# Side-chain changes in a minibinder against a Ligilactobacillus minor capsid protein

The chosen site on the minor capsid protein from Ligilactobacillus posed a problem of mixed chemistry. Aromatic and aliphatic side chains lay among acidic and polar ones, so a binder had to cover nonpolar surface without burying polar groups unpaired. All structures and binding effects described here were estimated by computation and would have to be confirmed by experiment.

Target sequence: MIDLEERLQEAITSANLDLPTELYSGYLSGLDTPELRLMLLPGSQTIEEDMVGNKTRQFLAEVRMRDDDESRIQDTLYKIASFLDSEAFNLQSGNSSFTFTDLTITDFPHLIYADEGGKLIYTLDFSLTVDTYANGKD

Starting binder sequence: SYPPLTLEQFRILVRYLVENEGMSSQEAFQYAFKAMLERRRGRNYDEEFMEEAERLLQAALAANEAAQ

Modelled complex:
Amino acid sequence: MIDLEERLQEAITSANLDLPTELYSGYLSGLDTPELRLMLLPGSQTIEEDMVGNKTRQFLAEVRMRDDDESRIQDTLYKIASFLDSEAFNLQSGNSSFTFTDLTITDFPHLIYADEGGKLIYTLDFSLTVDTYANGKD
Amino acid sequence: SYPPLTLEQFRILVRYLVENEGMSSQEAFQYAFKAMLERRRGRNYDEEFMEEAERLLQAALAANEAAQ
Repeated sequence: MIDLEERLQEAITSANLDLPTELYSGYLSGLDTPELRLMLLPGSQTIEEDMVGNKTRQFLAEVRMRDDDESRIQDTLYKIASFLDSEAFNLQSGNSSFTFTDLTITDFPHLIYADEGGKLIYTLDFSLTVDTYANGKD
Repeated sequence: SYPPLTLEQFRILVRYLVENEGMSSQEAFQYAFKAMLERRRGRNYDEEFMEEAERLLQAALAANEAAQ
């Protein structure tokens, strides 16, 4: 049971970024502004596998923000992305299910939705590369 | 060690790009964001892009100070 999403959510929340709302995992509800969500997309891509079943895996993730204040979205996503892209950024599994290798911002944060009520949604998309282990192959 | 743009410098640059370079808010944000990321790529950054981005940042900072 890989705890990658939990550790990622905790890392961002603990980084003292002065976020305008709490970061929760899951989909945007569409009920609140500001609303900030983190999601690790289902599935992963295995990049390498060794002879015992240890894998290098790539996960896709997104941070989405809904708000009617575009400057607040841009400020917030800039702060999150700067933190994720820092050289000191690291994740450590709480249950030894993964070893973190790298985070890459895969696309610049951008607008994905605008409605006539003035609500905007931006997305910040990135990938995480981790090693996982074939613990059941004894 | 190239520090990223401060949040204040980032805001100043975005505003300058919208007001003086004919960019939409989204275009200016993506430009300024690229400038932040390229500064942190170490020796692999796009040198022509970074030279122009630095010129624009200095122009933006000068314009901001003149408006004070």

The binder had 68 residues and three helices; every residue numbered 70 or above in this account belongs to the target. In the starting model, binder helix 1 lay against target D75, Y78 and K79. Helix 2 set F29 and F33 between that target helix and the region around F108 and P109, and the following loop reached target D85. Each trial mutated the best design so far, called the working design, and was compared with it.

## Trial 1: T6D, R11A, F33L

Together, T6D, R11A and F33L were predicted to impair binding severely, and the starting design was retained. Binder T6 had only grazed target Y78, but R11 had formed a salt bridge with D75, and F33 had rested against Y78, A81, I105, F108 and P109. The variant could not be placed reliably. Alanine cannot pair with an acid and leucine covers less surface than phenylalanine, so either loss may have contributed.

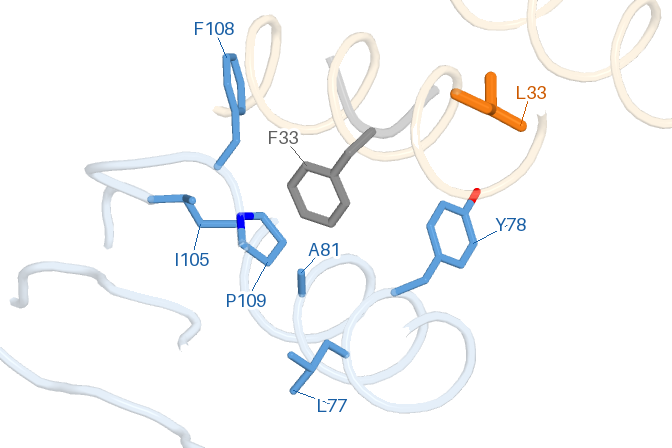
F33L overlaid on the earlier pose, with the old side chain in gray, the new one in orange and target L77, Y78, A81, I105, F108 and P109 in blue. Here and below, any dashes link polar atoms that lie close in one sampled model; the text follows the consensus of the predictions, so the two can differ.

## Trial 2: K34M, A35V, M50N

The mutations K34M, A35V and M50N were predicted to improve binding, and all entered the working design. Binder M34 lay against target F108, as the lysine had, while positions 35 and 50 had no lasting target contact before or after. Elsewhere, binder R41 gained a hydrogen bond to the D85 backbone, but F33 lost contact with Y78 and R40 lost its salt bridge to D85. These mixed changes did not clearly explain the gain.

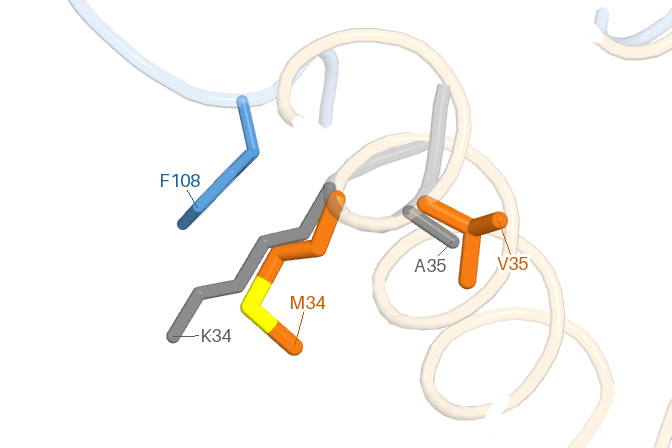
K34M and A35V with target F108.

## Trial 3: V14I, M34K, L61E

Combining V14I, M34K and L61E gave a predicted improvement in binding and a new working design. Binder V14 had scarcely reached target Q74, whereas isoleucine, larger by one carbon, packed against it. The restored K34 still met F108, and position 61 stayed out of the interface. Binder L7 gained a backbone hydrogen bond to Y78 and lost contact with K79, while F10 reached Q74 and F29 reached L77. A closer fit along the target helix was a plausible cause, although no mutation was tested alone.

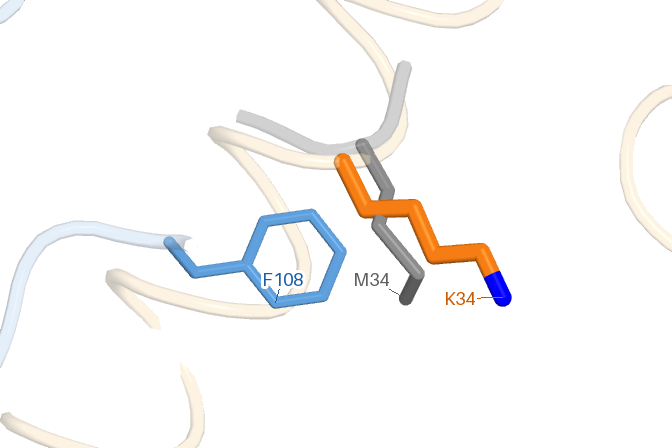
M34K beside target F108.

## Trial 4: L7R, F10Y, K34D

With L7R, F10Y and K34D, predicted binding was greatly impaired, and the set was dropped. Binder L7 had contacted target D75 and Y78, F10 had contacted Q74 and Y78, and K34 had lain along F108. No dependable pose emerged. The first two mutations added polarity around Y78, and aspartate lacks the long nonpolar stretch that both lysine and methionine could offer F108. Any of these might have disturbed packing.

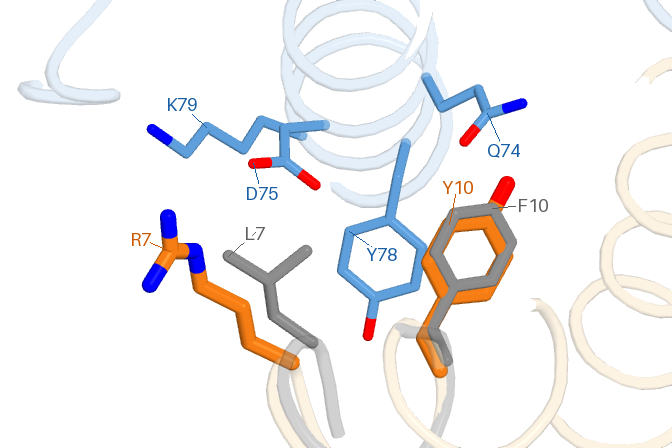
L7R and F10Y overlaid on the earlier pose, with target Q74, D75, Y78 and K79.

## Trial 5: R11E, F29L, M36G

R11E, F29L and M36G were predicted to impair binding sharply and were not kept. The bound arrangement was uncertain, leaving only the old contacts as a guide. Glutamate would put a like charge where binder R11 had paired with target D75. Leucine removed the ring that had met Q74, L77, P109 and Y122, and glycine removed the side chain touching Y78 while possibly loosening helix 2.

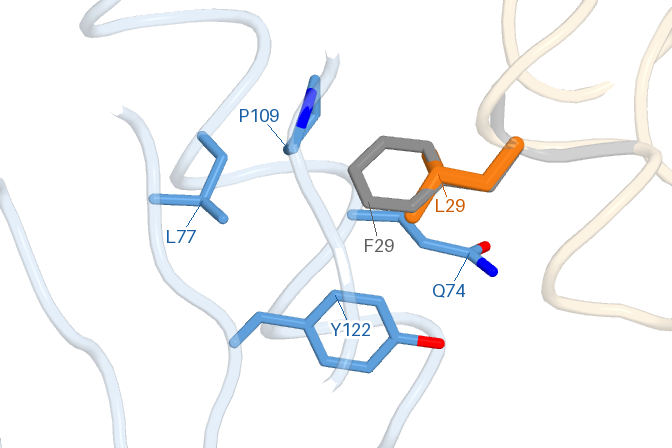
F29L overlaid on the earlier pose, with target Q74, L77, P109 and Y122.

## Trial 6: I14W, L37K, R41H

The variant carrying I14W, L37K and R41H was also predicted to impair binding greatly, and it was discarded without a credible pose. Binder I14 had contacted target Q74 and L37 had contacted F108. R41 had formed a salt bridge with D85 and hydrogen bonds to the D85 and L103 backbones. Histidine, shorter and mostly neutral, was unlikely to replace those links. Tryptophan may also have crowded Q74, and lysine brought charge to a nonpolar contact.

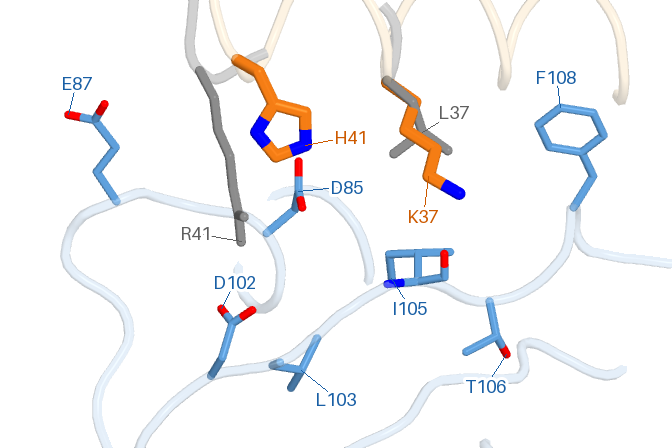
R41H and L37K overlaid on the earlier pose, with target residues including D85, L103, I105 and F108.

## Trial 7: L5M, I14M, F29W

L5M, I14M and F29W produced a large predicted impairment of binding, so the working design stood. Binder M5 kept the backbone hydrogen bond to target Y78, but M14 only brushed Q74, and W29 retained Q74, P109 and Y122 while losing L77. The L7–Y78 and S25–E70 hydrogen bonds and the F10–Q74 contact also disappeared. A new Q26–Y122 hydrogen bond and new F33–Y78 and M36–A81 contacts did not compensate. The larger ring may have fitted poorly and displaced its neighbors.

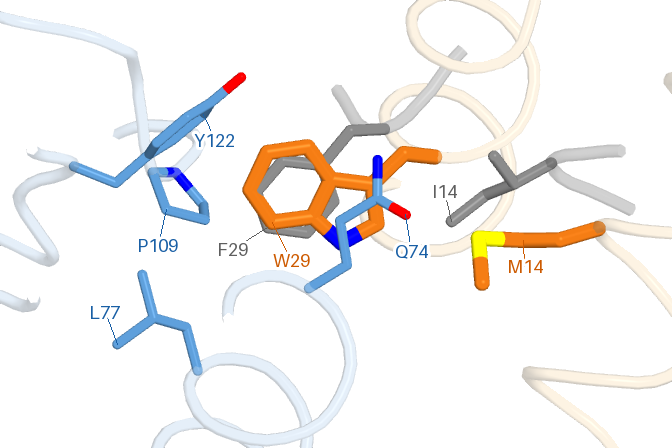
F29W and I14M with target Q74, L77, P109 and Y122.

## Trial 8: L7F, R11T, F29W

Introducing L7F, R11T and F29W was predicted to impair binding heavily, and none was carried forward. The variant had no trustworthy placement. Threonine could not reproduce the salt bridge from binder R11 to target D75. Added bulk may also have been hard to accommodate where L7 had met D75 and Y78, and where F29 had reached L77.

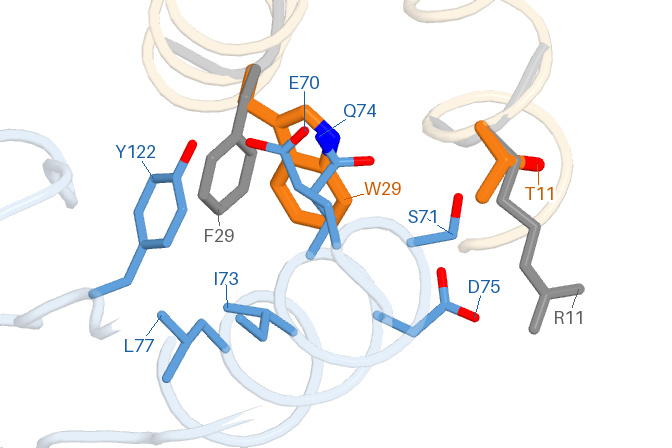
F29W and R11T overlaid on the earlier pose, with target residues including Q74, D75, L77 and Y122.

## Trial 9: F10T, F29M, Q30I

After F10T, F29M and Q30I, binding was predicted to be far weaker, and the set was rejected. The mutations removed the binder rings on either side of target Q74: F10, which also touched Y78, and F29, which also touched L77, P109 and Y122. Binder Q30 had lain against F108 and hydrogen-bonded to the P109 backbone, a bond that an isoleucine side chain cannot make. These losses were likely contributors, though the new pose was too uncertain to interpret.

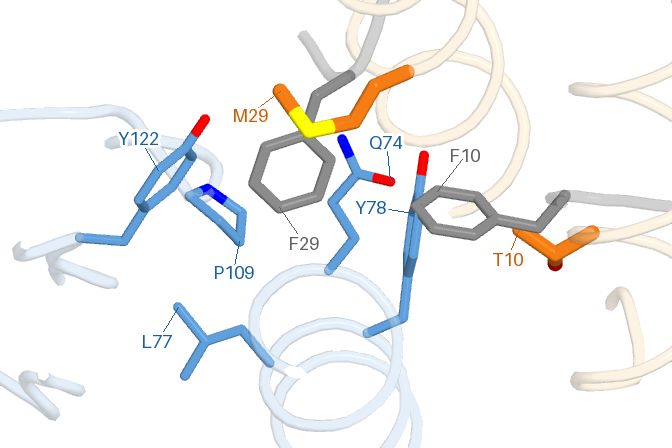
F29M and F10T with target Q74, L77, Y78, P109 and Y122.

## Trial 10: T6W, Q26V, K34W

T6W, Q26V and K34W were predicted to impair binding strongly and were set aside. Binder T6 had made only glancing contact with target Y78, as had Q26 with L111 and Y122, while K34 had rested on F108. The variant gave no reliable pose, and these modest contacts did not explain so large an effect. Crowding by the tryptophans or the low helix preference of valine may have played a part.

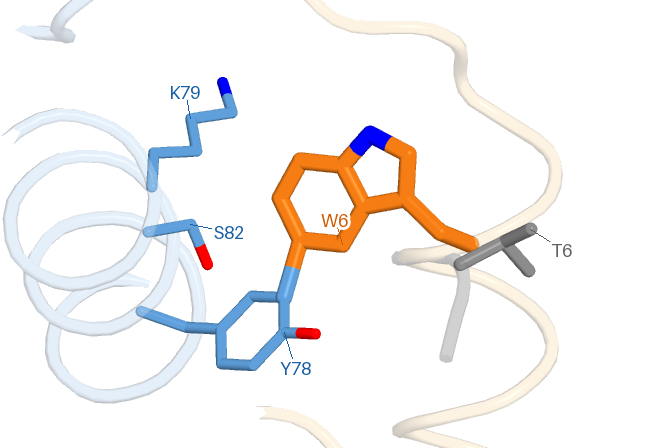
T6W with target Y78, K79 and S82.

## Trial 11: R15K, R40K, E65A

R15K, R40K and E65A were predicted to improve binding and were adopted into the working design. Binder R40 had touched target S82 and hydrogen-bonded to its backbone. K40 preserved these interactions, added a hydrogen bond to the S82 side chain and packed against D85 and S86. Positions 15 and 65 had no persistent target contact in either design. The slimmer lysine may have suited this polar edge better, but its effect was not isolated.

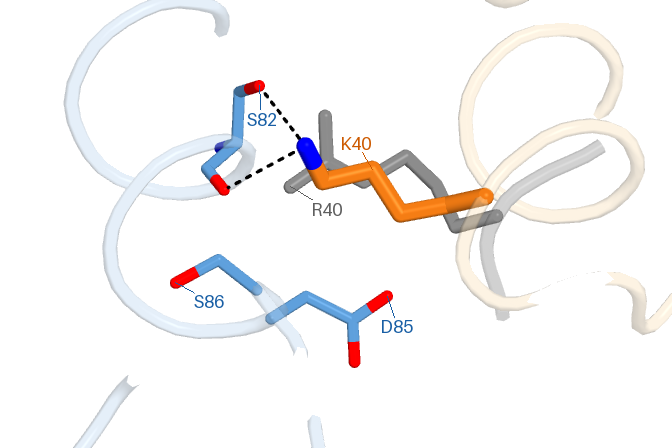
R40K with target S82, D85 and S86.

## Trial 12: L7I, S25I, R41Q

For L7I, S25I and R41Q, the prediction was a large impairment of binding, and the working design was unchanged. Binder I7 still contacted target D75, Y78 and K79 but lacked the backbone hydrogen bond to Y78. I25 merely leaned on E70, where serine had hydrogen-bonded to E70 and Q74. Q41 lost the bond to the D85 backbone and only skimmed E87. The I14–Q74, F29–L77 and K40–S82 packing also lapsed. Losing hydrogen bonds at both ends of the site may have loosened the whole interface.

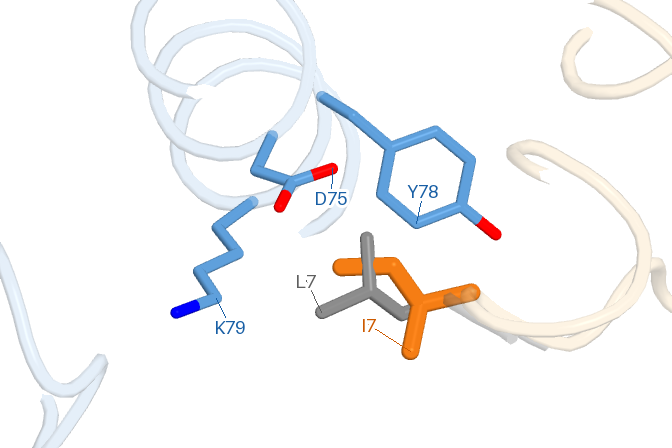
L7I with target D75, Y78 and K79.

## Trial 13: F10Y, F29M, R43K

The combination of F10Y, F29M and R43K was predicted to impair binding severely and was not retained. Binder Y10 kept its contacts with target Q74 and Y78 and added a hydrogen bond to the Q74 backbone. M29, however, held only Q74 and Y122, losing L77 and P109. K43 lacked the salt bridge that R43 had made with D85, and K40 no longer packed against that residue. The losses apparently outweighed any benefit from the new bond.

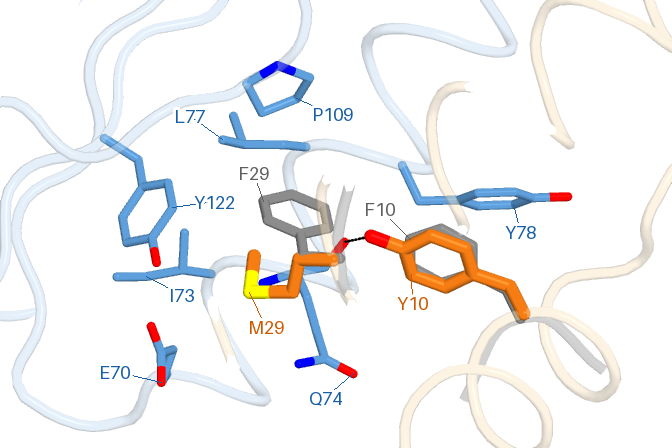
F29M and F10Y with target residues including Q74, L77, Y78, P109 and Y122.

## Trial 14: F10H, F29L, K40L

F10H, F29L and K40L greatly impaired predicted binding and were dropped. No convincing complex was obtained. Histidine offered a smaller, more polar ring where binder F10 had met target Q74 and Y78, and leucine may have underfilled the space between Q74, L77, P109 and Y122. L40 also lacked the amine with which lysine could hydrogen-bond to S82.

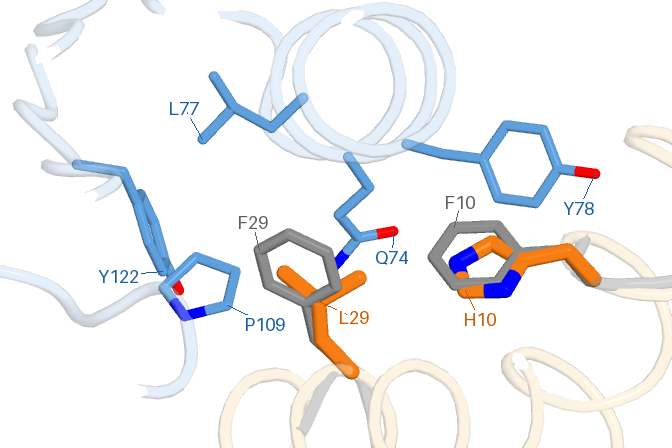
F29L and F10H overlaid on the earlier pose, with target Q74, L77, Y78, P109 and Y122.

## Trial 15: L5N, Q30N, F33L

The mutations L5N, Q30N and F33L were predicted to impair binding by a wide margin and were rejected. The binder shifted on the target, and N5 lost the backbone hydrogen bond to target Y78. The shorter N30 hardly reached F108 and P109 and no longer bonded to the P109 backbone. L33 contacted Y78 and P109, giving up A81, F108 and L124. Helix 1 also lost its L7–D75 and F10–Q74 contacts and the L7–Y78 hydrogen bond. Shortening the helix 2 side chains may have unseated the binder.

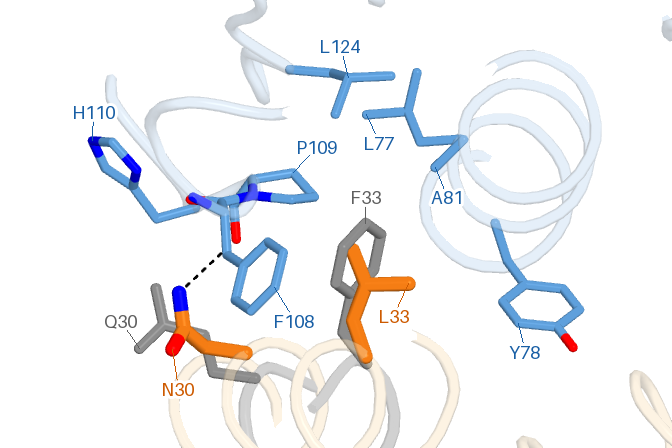
F33L and Q30N with target residues including Y78, A81, F108, P109 and L124.

## Trial 16: T6S, F10L, F29V

With T6S, F10L and F29V, binding was predicted to be strongly impaired, and the working design was kept. The variant's position on the target was unresolved. Binder T6 had been marginal to the interface at target Y78, so a likelier cause was replacing the F10 and F29 rings around Q74 with smaller, branched side chains.

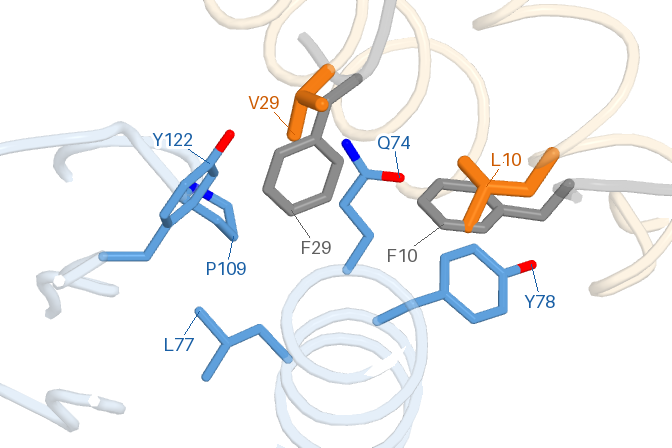
F29V and F10L with target Q74, L77, Y78, P109 and Y122.

## The resulting design

The best design was the one produced in trial 11. It carried V14I, R15K, A35V, R40K, M50N, L61E and E65A, with position 34 returned to lysine. Its interface was modelled with confidence, and it was predicted to bind far better than the starting design.

Final binder sequence: SYPPLTLEQFRILIKYLVENEGMSSQEAFQYAFKVMLERKRGRNYDEEFNEEAERLLQAAEAANAAAQ

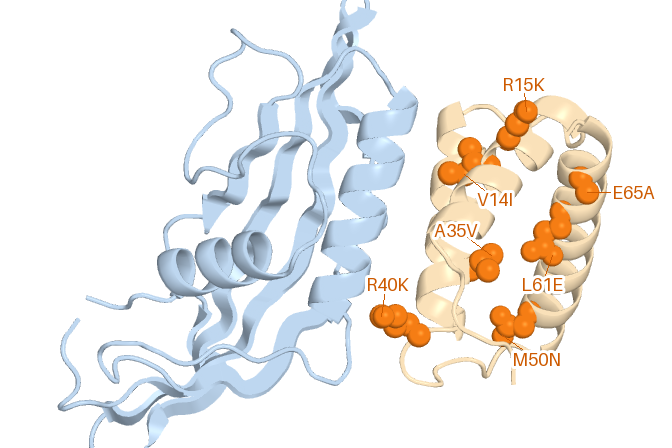
The whole final complex, with the target in pale blue, the binder in pale orange and the side chains that differ from the start as orange spheres.

## What the predictions favored

The predictions favored a core of binder phenylalanines: F10 against target Q74 and Y78, F29 against Q74, L77, P109 and Y122, and F33 against A81, F108, P109 and L124. Every variant that replaced one of them fared far worse, although each carried other mutations too. Around this core, the favored side chains were medium-sized and nonpolar at binder positions 7, 14, 36 and 37, with a long, flexible lysine or methionine at 34 beside target F108.

At the rim, the predictions favored matched polar partners: binder R11 for target D75, S25 for E70 and Q74, Q30 for the P109 backbone, K40 for S82, and R41 and R43 for D85. The binder backbone at positions 5 and 7 also hydrogen-bonded to Y78. On this evidence, the changes to avoid were shrinking or enlarging the core rings, adding tryptophan along the interface, removing the arginines that faced target acids, and exchanging hydrogen-bonding side chains for nonpolar ones.